User: I want to learn what makes a nanobody better against this target, a phycobilisome protein from Bacillaceae. The sequence may be only one domain of it.
Target: MIDIGKKYEEVISRSVKEIFVKYPELDEKFGERGRQKCYEDNVYHFQYLETSAGLGSAKVFTDYALWLNSVLVSRGMSTDHLIDNFRSIITALEAHPEVENGDKFTDHLHQAIYALEESDGTEEVDRPSL
Starting nanobody: QVQLQESGGGLVQAGGSLRLSCAASGNISGILAMGWYRQAPGKEREFVAGIARGLTFYADSVKGRFTISRDNAKNTVYLQMNSLKPEDTAVYYCAAYDSDENYLYWGQGTQVTVSS

The two are predicted to dock like this:
Amino acid sequence: MIDIGKKYEEVISRSVKEIFVKYPELDEKFGERGRQKCYEDNVYHFQYLETSAGLGSAKVFTDYALWLNSVLVSRGMSTDHLIDNFRSIITALEAHPEVENGDKFTDHLHQAIYALEESDGTEEVDRPSL
Amino acid sequence: QVQLQESGGGLVQAGGSLRLSCAASGNISGILAMGWYRQAPGKEREFVAGIARGLTFYADSVKGRFTISRDNAKNTVYLQMNSLKPEDTAVYYCAAYDSDENYLYWGQGTQVTVSS
């Protein structure tokens, strides 16, 4: 299986950079460990984006997003943080038109943001089978 | 190249059940996800269910009635279809996404007919 972090390295790195521009206190608090964790989280997002695009169904990514949000909200995090991450990915994809399936990724990210905005994060969400 | 072989289709009365199988063979090392699609006459092919890395995904129209599962040792996915309705009548296609090739392989399809 292809290493997703390597395949999308430039886009993910740009997305992570934009997150830390918006939230500079994360860099001060967690340093390089925080950047690496953020990078790894974005690798996970791209795994589901690739699956969603490959299967031709935004449902794959939007279900992942709703599930992840329910986990984050249960730990006291804001849905806005996940939405901001997805928006930073969209911005990074705009800067990298060479990325295969980038238009599908952007479309599925927009649909996930819409789904998150319609959900308050307190609704019951079916847990994907792990 | 990947080859997909579906089985398990047929005729069933409304309220009944069927189990579809799809076996993948060939160069399957790059297969990231597998799933089921269906196409009724005169309609576009639509997503039914998918599985990737143990996560499962369902179209709203089948959620709660259909279950996708995978036998990793046999590289086979199953679609258990319960509480079947006449609107579930379609040709069901297995699909496998190869992320190394960025390519979606398709099976030949198996007919499912649900009589009222």
How does the starting design sit?

Expert: It lies mainly across helical parts of the target. In the first binder loop, Leu32 packs against the target's Thr51 and Ala33 against its Leu55. In the second, Leu55 meets the target's Tyr48 and Leu130, Thr56 touches Ser129, and Phe57 covers Tyr48 and Val60. In the third, Tyr97 rests on Glu50 and Gly54, Asp100 reaches Ile2, and Asn102 hydrogen-bonds to Glu100. From the framework, Phe47 packs on Ser57, Tyr37 hydrogen-bonds to the backbone of Leu55, and Asp60 forms a salt bridge with Lys59. Every structure and binding outcome here is computed, not measured. I'll call the running best design the parent.

User: The first step puts methionine in place of Ile31 and valine in place of Leu55. What happens?

Expert: Predicted affinity is lower, so the parent stays. Ile31, in the first loop, only brushes the target's Met1, while Leu55 packs on Tyr48 and Leu130. The variant has no reliable modelled placement, so its new contacts can't be read. One possible reason is that valine, being smaller than leucine, fills less of the space beside those residues.

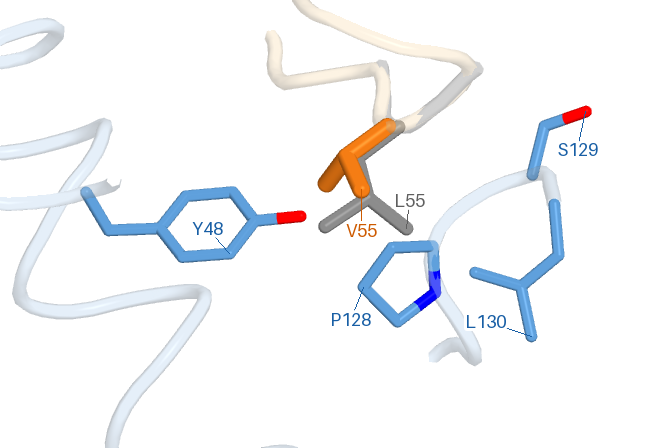
Valine in place of Leu55, laid onto the parent's pose near the target's Tyr48 and Leu130, with the old side chain gray, the new one orange and the target's residues blue. Only one of the repeated predictions is pictured each time, with dashes for its possible hydrogen bonds; a bond that most other predictions lack is treated as absent in the text.

User: The next step combines leucine in place of Phe57 with histidine in place of Tyr97. Does that help?

Expert: No, it comes out behind in the prediction, and neither substitution is kept. Phe57, in the second loop, covers the target's Tyr48 and Val60; Tyr97, in the third, packs on Glu50 and Gly54. The model can't place the variant with confidence. Histidine is smaller and more polar than tyrosine, which may weaken the packing at 97, but the pair can't be separated.

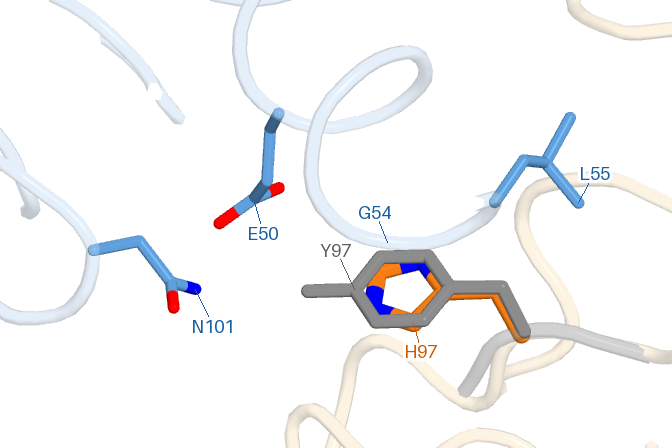
Histidine in place of Tyr97, laid onto the parent's pose, with the target's Glu50, Gly54, Leu55 and Asn101.

User: Now glutamate goes in at two places, replacing Leu55 and Tyr97. How does a pair of negative charges fare?

Expert: It is predicted to bind worse, and the parent is unchanged. Leu55 gives up a greasy side chain that packs on the target's Tyr48 and Leu130, and Tyr97 gives up an aromatic ring resting on Glu50 and Gly54. No dependable pose emerges. A likely problem is charge: glutamate at 97 would sit where the parent's tyrosine meets the target's own negative Glu50.

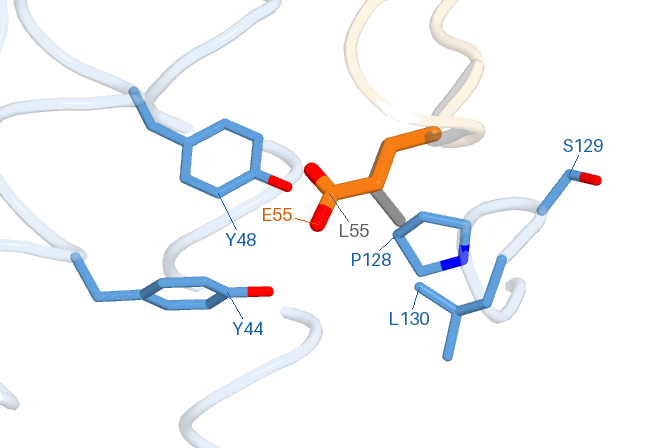
Glutamate in place of Leu55, laid onto the parent's pose, with the target's Tyr44, Tyr48 and Leu130 among the residues drawn.

User: Next come threonine in place of Leu32 and serine in place of Arg53. What does the prediction say?

Expert: The modelled interface improves, and this pair becomes the new parent. Leu32 had packed on the target's Thr51; Thr32 only grazes Met1. In the second loop, Arg53 had light contact with Met1 and Gln47, and Ser53 keeps just the latter. The gain appears elsewhere: the binder's Ser99, in the third loop, now hydrogen-bonds to the target's Lys7 and Glu50. Those polar contacts may outweigh the lost packing, though the substitutions were not tested apart.

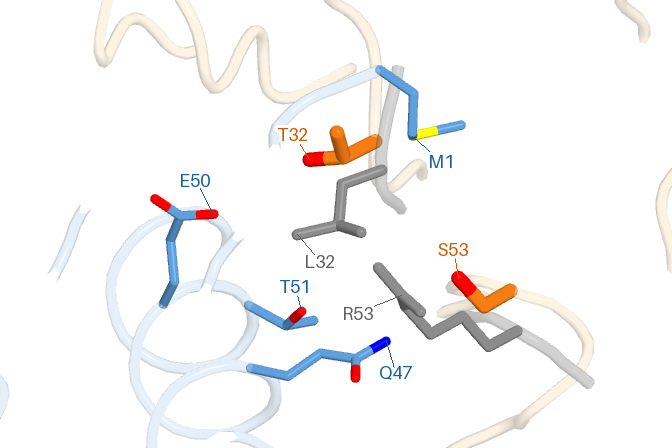
Threonine in place of Leu32 and serine in place of Arg53, with the target's Met1, Gln47, Glu50 and Thr51.

User: From that parent, leucine replaces Thr32 again, and glutamate replaces Phe57. Better or worse?

Expert: Much worse: predicted affinity is far lower, so Thr32 and Phe57 remain. Thr32 has little contact to lose, whereas Phe57 packs on the target's Tyr48, Val60 and Pro128. The variant's pose is too uncertain to show what replaces that packing, so the contacts don't tell us which substitution does the harm.

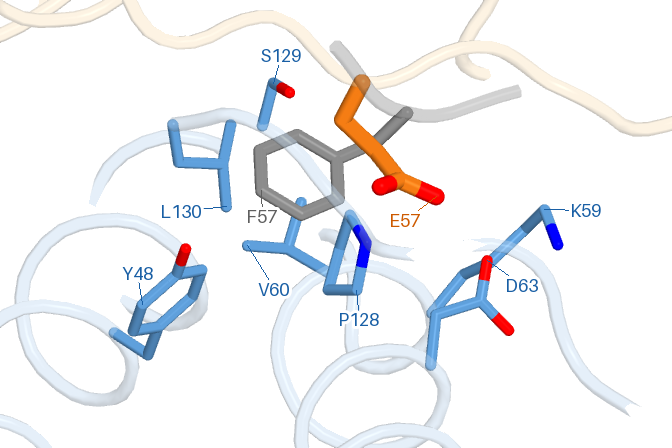
Glutamate in place of Phe57, with the target's Tyr48, Lys59, Val60, Asp63 and Pro128 among the residues drawn.

User: Then isoleucine is tried in place of Phe57, together with glutamine in place of Asn102. Does a greasy residue at 57 do the job?

Expert: Not in this pairing, which is predicted to impair binding severely; the parent carries on. Phe57 covers Tyr48, Val60 and Pro128 on the target, while Asn102, in the third loop, hydrogen-bonds to Glu100 and Asn101. The model finds no trustworthy arrangement for the variant. Glutamine keeps asparagine's amide but is longer, which may disturb those hydrogen bonds.

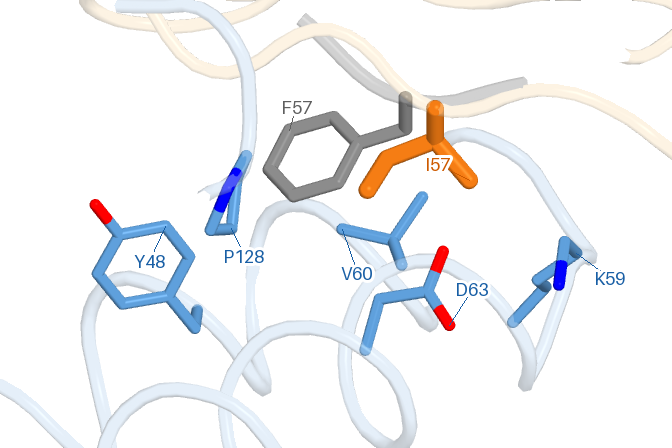
Isoleucine in place of Phe57, with the target's Tyr48, Lys59, Val60, Asp63 and Pro128.

User: This step has isoleucine in place of Leu55 and leucine in place of Asp100. What changes?

Expert: Predicted affinity is higher, and both substitutions are carried forward. Ile55 still packs on the target's Tyr48 but loses Leu130. Leu100 packs on Ile2, as Asp100 did, and Thr32 and Ser99 now join it there. Tyr97 gains a hydrogen bond to Asn101, although Asn102 loses its hydrogen bonds to Glu100 and Asn101, and the binder's Lys63 leaves Asp126. A hydrophobic leucine plausibly suits Ile2 better than a charged aspartate does, but the pair shares the credit.

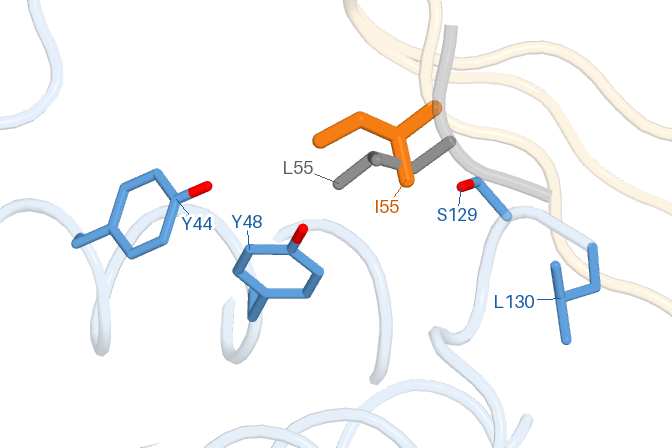
Isoleucine in place of Leu55, with the target's Tyr44, Tyr48, Ser129 and Leu130.

User: What about tyrosine in place of Ser29, with threonine in place of Tyr97?

Expert: The modelled interface deteriorates sharply, and the parent holds. Ser29, in the first loop, barely meets the target's Ile2. Tyr97 does far more, packing on Glu50 and Gly54 and hydrogen-bonding to Asn101. The variant gives no settled pose. Threonine can still hydrogen-bond but has no aromatic ring, so lost packing at 97 is a reasonable suspect.

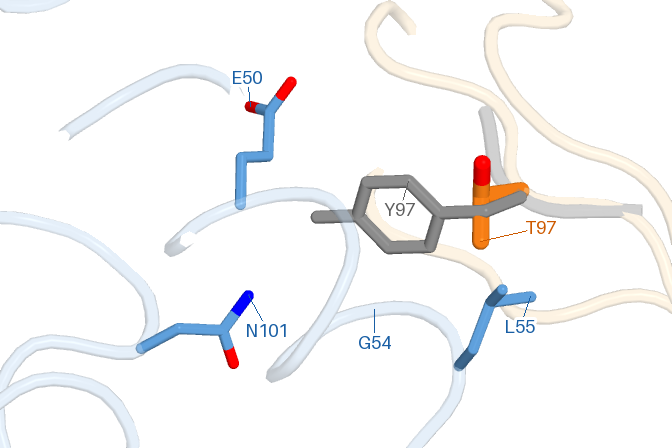
Threonine in place of Tyr97, laid onto the parent's pose, with the target's Glu50, Gly54, Leu55 and Asn101.

User: Two neighbors in the second loop change next: serine in place of Thr56 and proline in place of Phe57. How do they do?

Expert: They come out far behind in the prediction, so neither is adopted. Thr56 had packed on the target's Ser129 and hydrogen-bonded to its backbone; Ser56 holds no steady contact. Pro57 keeps Val60 but loses Tyr48 and Pro128. In the third loop, the hydrogen bonds from Tyr97 to Asn101 and from Asn102 to Lys7 vanish too. Proline's smaller, non-aromatic side chain probably covers less of the surface.

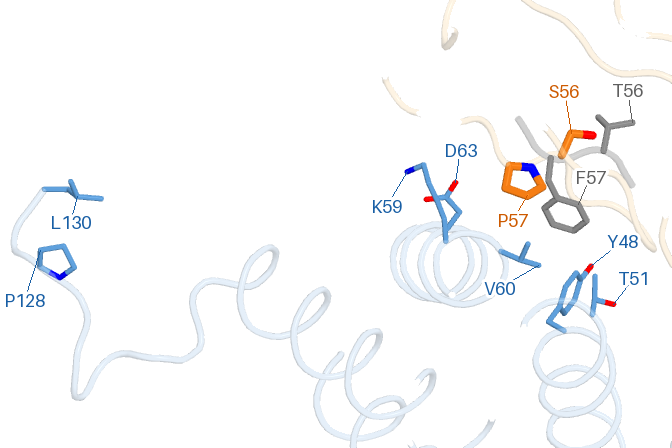
Serine in place of Thr56 and proline in place of Phe57, with the target's Tyr48, Val60 and Pro128 among the residues drawn.

User: Leucine now returns in place of Ile55, and valine replaces Ser99. What is the result?

Expert: It is predicted to bind far worse, and the parent keeps Ile55 and Ser99. Leu55 holds Tyr48 and adds Ser129. Val99 packs on the target's Ile2 and Glu50, but the hydrogen bonds Ser99 made to Lys7 and Glu50 are gone. The whole pose shifts, and Tyr97 no longer packs on Glu50. Valine's side chain cannot hydrogen-bond, which may explain part of the drop.

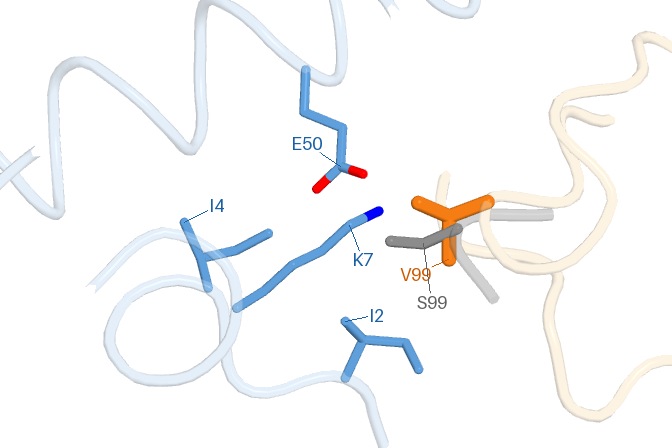
Valine in place of Ser99, with the target's Ile2, Ile4, Lys7 and Glu50.

User: The following step uses phenylalanine twice, in place of Leu100 and Leu104. Is more aromatic surface useful?

Expert: Not here: predicted affinity is much lower, and both leucines stay. In the third loop, Leu100 packs on the target's Ile2, while Leu104 only skims Gly54 and Leu55. No firm pose is found for the variant. Phenylalanine is bulkier than leucine and may not fit at one or both positions.

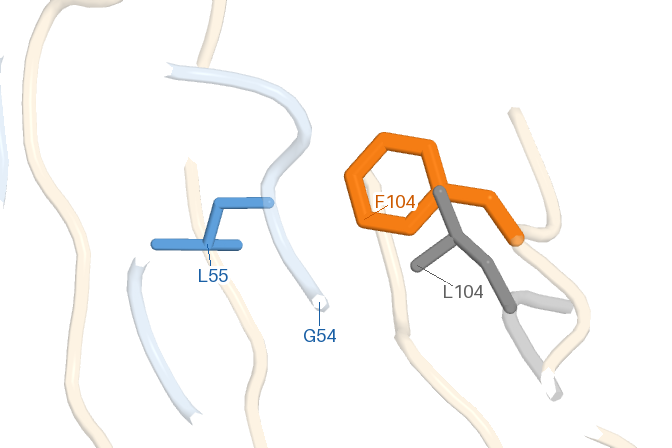
Phenylalanine in place of Leu104, with the target's Gly54 and Leu55.

User: Now valine replaces Thr56 while glutamate replaces Phe57. Where does that land?

Expert: Far ahead of the parent in the prediction, so this pair becomes the new parent. Val56 drops the contacts Thr56 had with Ser129. Glu57 gives up the target's Tyr48 and Pro128 but keeps Val60, packs on Lys59 and Asp63, and forms a salt bridge with Lys59. The attraction between opposite charges likely helps, even with the negative Asp63 close by. Phe47 also gains Leu55, Ile55 gains Thr51, and the backbone of the binder's Tyr58 hydrogen-bonds to Lys59. Glutamate at 57 failed earlier beside Leu32, so its surroundings or its partner may matter.

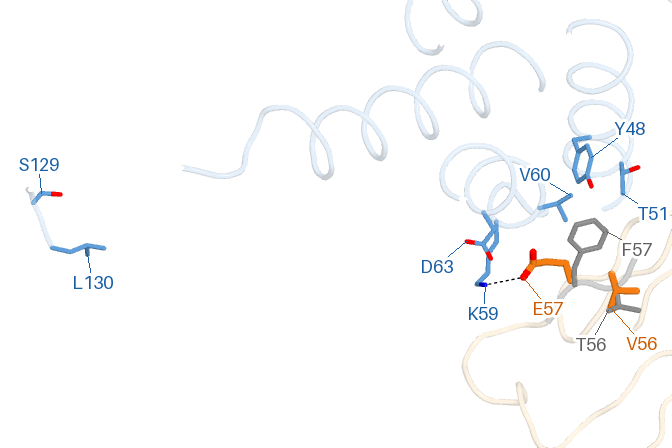
Valine in place of Thr56 and glutamate in place of Phe57, with the target's Lys59, Val60 and Asp63 among the residues drawn.

User: With that parent, tyrosine goes in place of Asn102 and valine in place of Leu104. Any gain?

Expert: No, the step is predicted to impair binding greatly, and the parent remains. Tyr102 keeps the hydrogen bond to the target's Lys7 and the packing on Glu100, and even packs on Lys7. Val104 touches only Gly54. The visible cost is at Ser99, which loses Ile2 and its hydrogen bonds to Lys7 and Glu50. The larger tyrosine may crowd that neighbor.

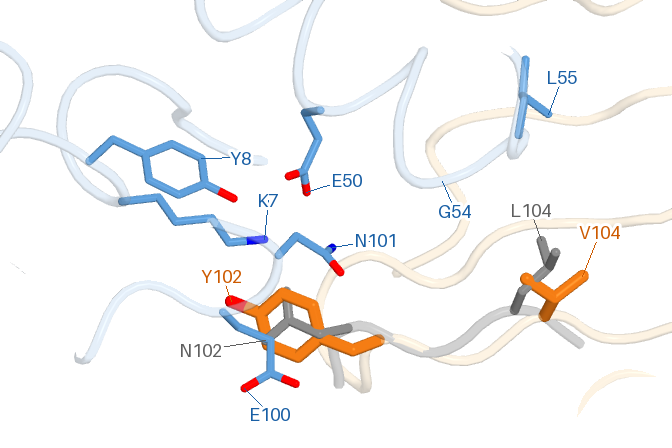
Tyrosine in place of Asn102 and valine in place of Leu104, with the target's Lys7, Glu50, Gly54 and Glu100 among the residues drawn.

User: Two first-loop substitutions follow: aspartate in place of Ser29 and alanine in place of Gly35. What do they do?

Expert: They are predicted to bind worse, though the drop is not among the large ones, and the parent is kept. Asp29 brushes Ile2 just as Ser29 did. Ala35 gains packing on the target's Leu55, yet Phe47 loses that same residue. Ser99 leaves Ile2, and Asn102 trades its hydrogen bond to Lys7 for one to Asn101. The added methyl group may push Phe47 aside.

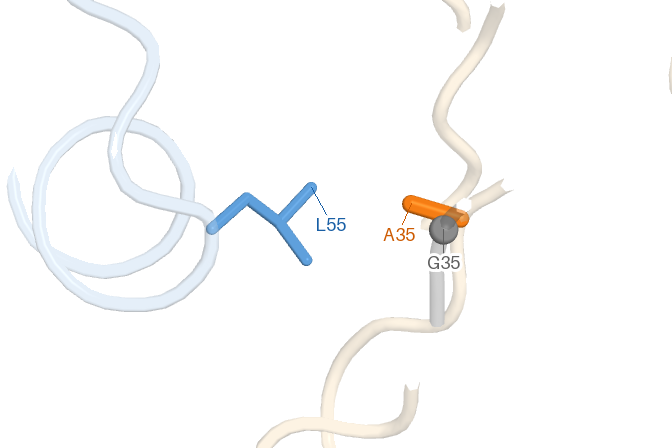
Alanine in place of Gly35, with the target's Leu55.

User: And leucine in place of Asn102 with phenylalanine in place of Leu104?

Expert: Predicted affinity falls steeply, so the parent stands. Asn102 hydrogen-bonds to the target's Lys7 and packs on Glu100; Leu104 has only light contact with Gly54 and Leu55. The variant's placement is unreliable. Leucine cannot hydrogen-bond through its side chain, a plausible reason for trouble beside two charged residues.

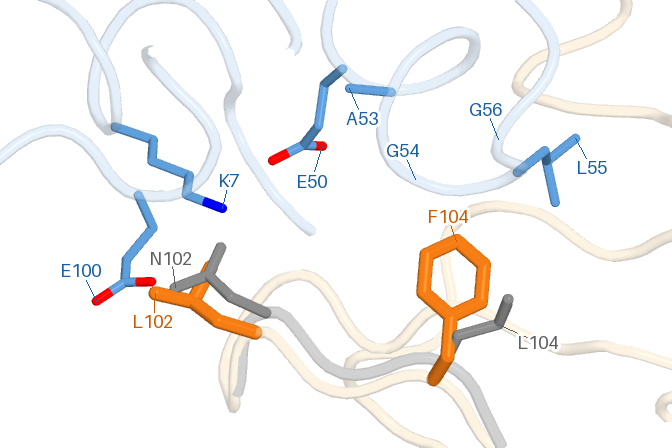
Leucine in place of Asn102 and phenylalanine in place of Leu104, laid onto the parent's pose, with the target's Lys7, Gly54, Leu55 and Glu100 among the residues drawn.

User: Which design is best overall, then?

Expert: The one carrying Thr32, Ser53, Ile55, Val56, Glu57 and Leu100. Its predicted affinity is far higher than the starting design's, and its modelled interface is confident.
Final nanobody: QVQLQESGGGLVQAGGSLRLSCAASGNISGITAMGWYRQAPGKEREFVAGIASGIVEYADSVKGRFTISRDNAKNTVYLQMNSLKPEDTAVYYCAAYDSLENYLYWGQGTQVTVSS

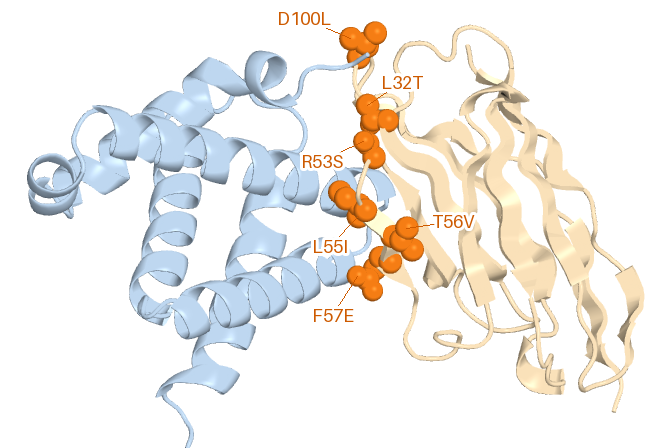
The whole final complex, with the target pale blue, the binder pale orange and the side chains that differ from the start as orange spheres.

User: What does this target want from a binder?

Expert: The predictions favor a mixed interface, greasy in places and polar or charged in others. At 57, they favor glutamate facing the target's Lys59, at least alongside Val56 in the later parent; the leucine, isoleucine and proline pairings all fell behind. Position 97 seems to need tyrosine's ring over Glu50 and Gly54, since the steps with histidine, glutamate and threonine all lost.

Ser99 and Asn102 are best left as small polar residues that hydrogen-bond around Lys7. Valine at 99 and glutamine, tyrosine or leucine at 102 all came in losing pairs. Hydrophobic side chains suit 55, beside Tyr48, and 100, beside Ile2; isoleucine and leucine are the favored choices there. Threonine at 32 belongs to a winning pair, and restoring leucine there was part of a losing one.

What to avoid, on these predictions, is a negative charge at 55 or 97, extra bulk at 100 or 104, and the loss of hydrogen bonding at 99. Because every step changed two residues at once, each of these lessons is a well-founded suspicion, not an isolated effect.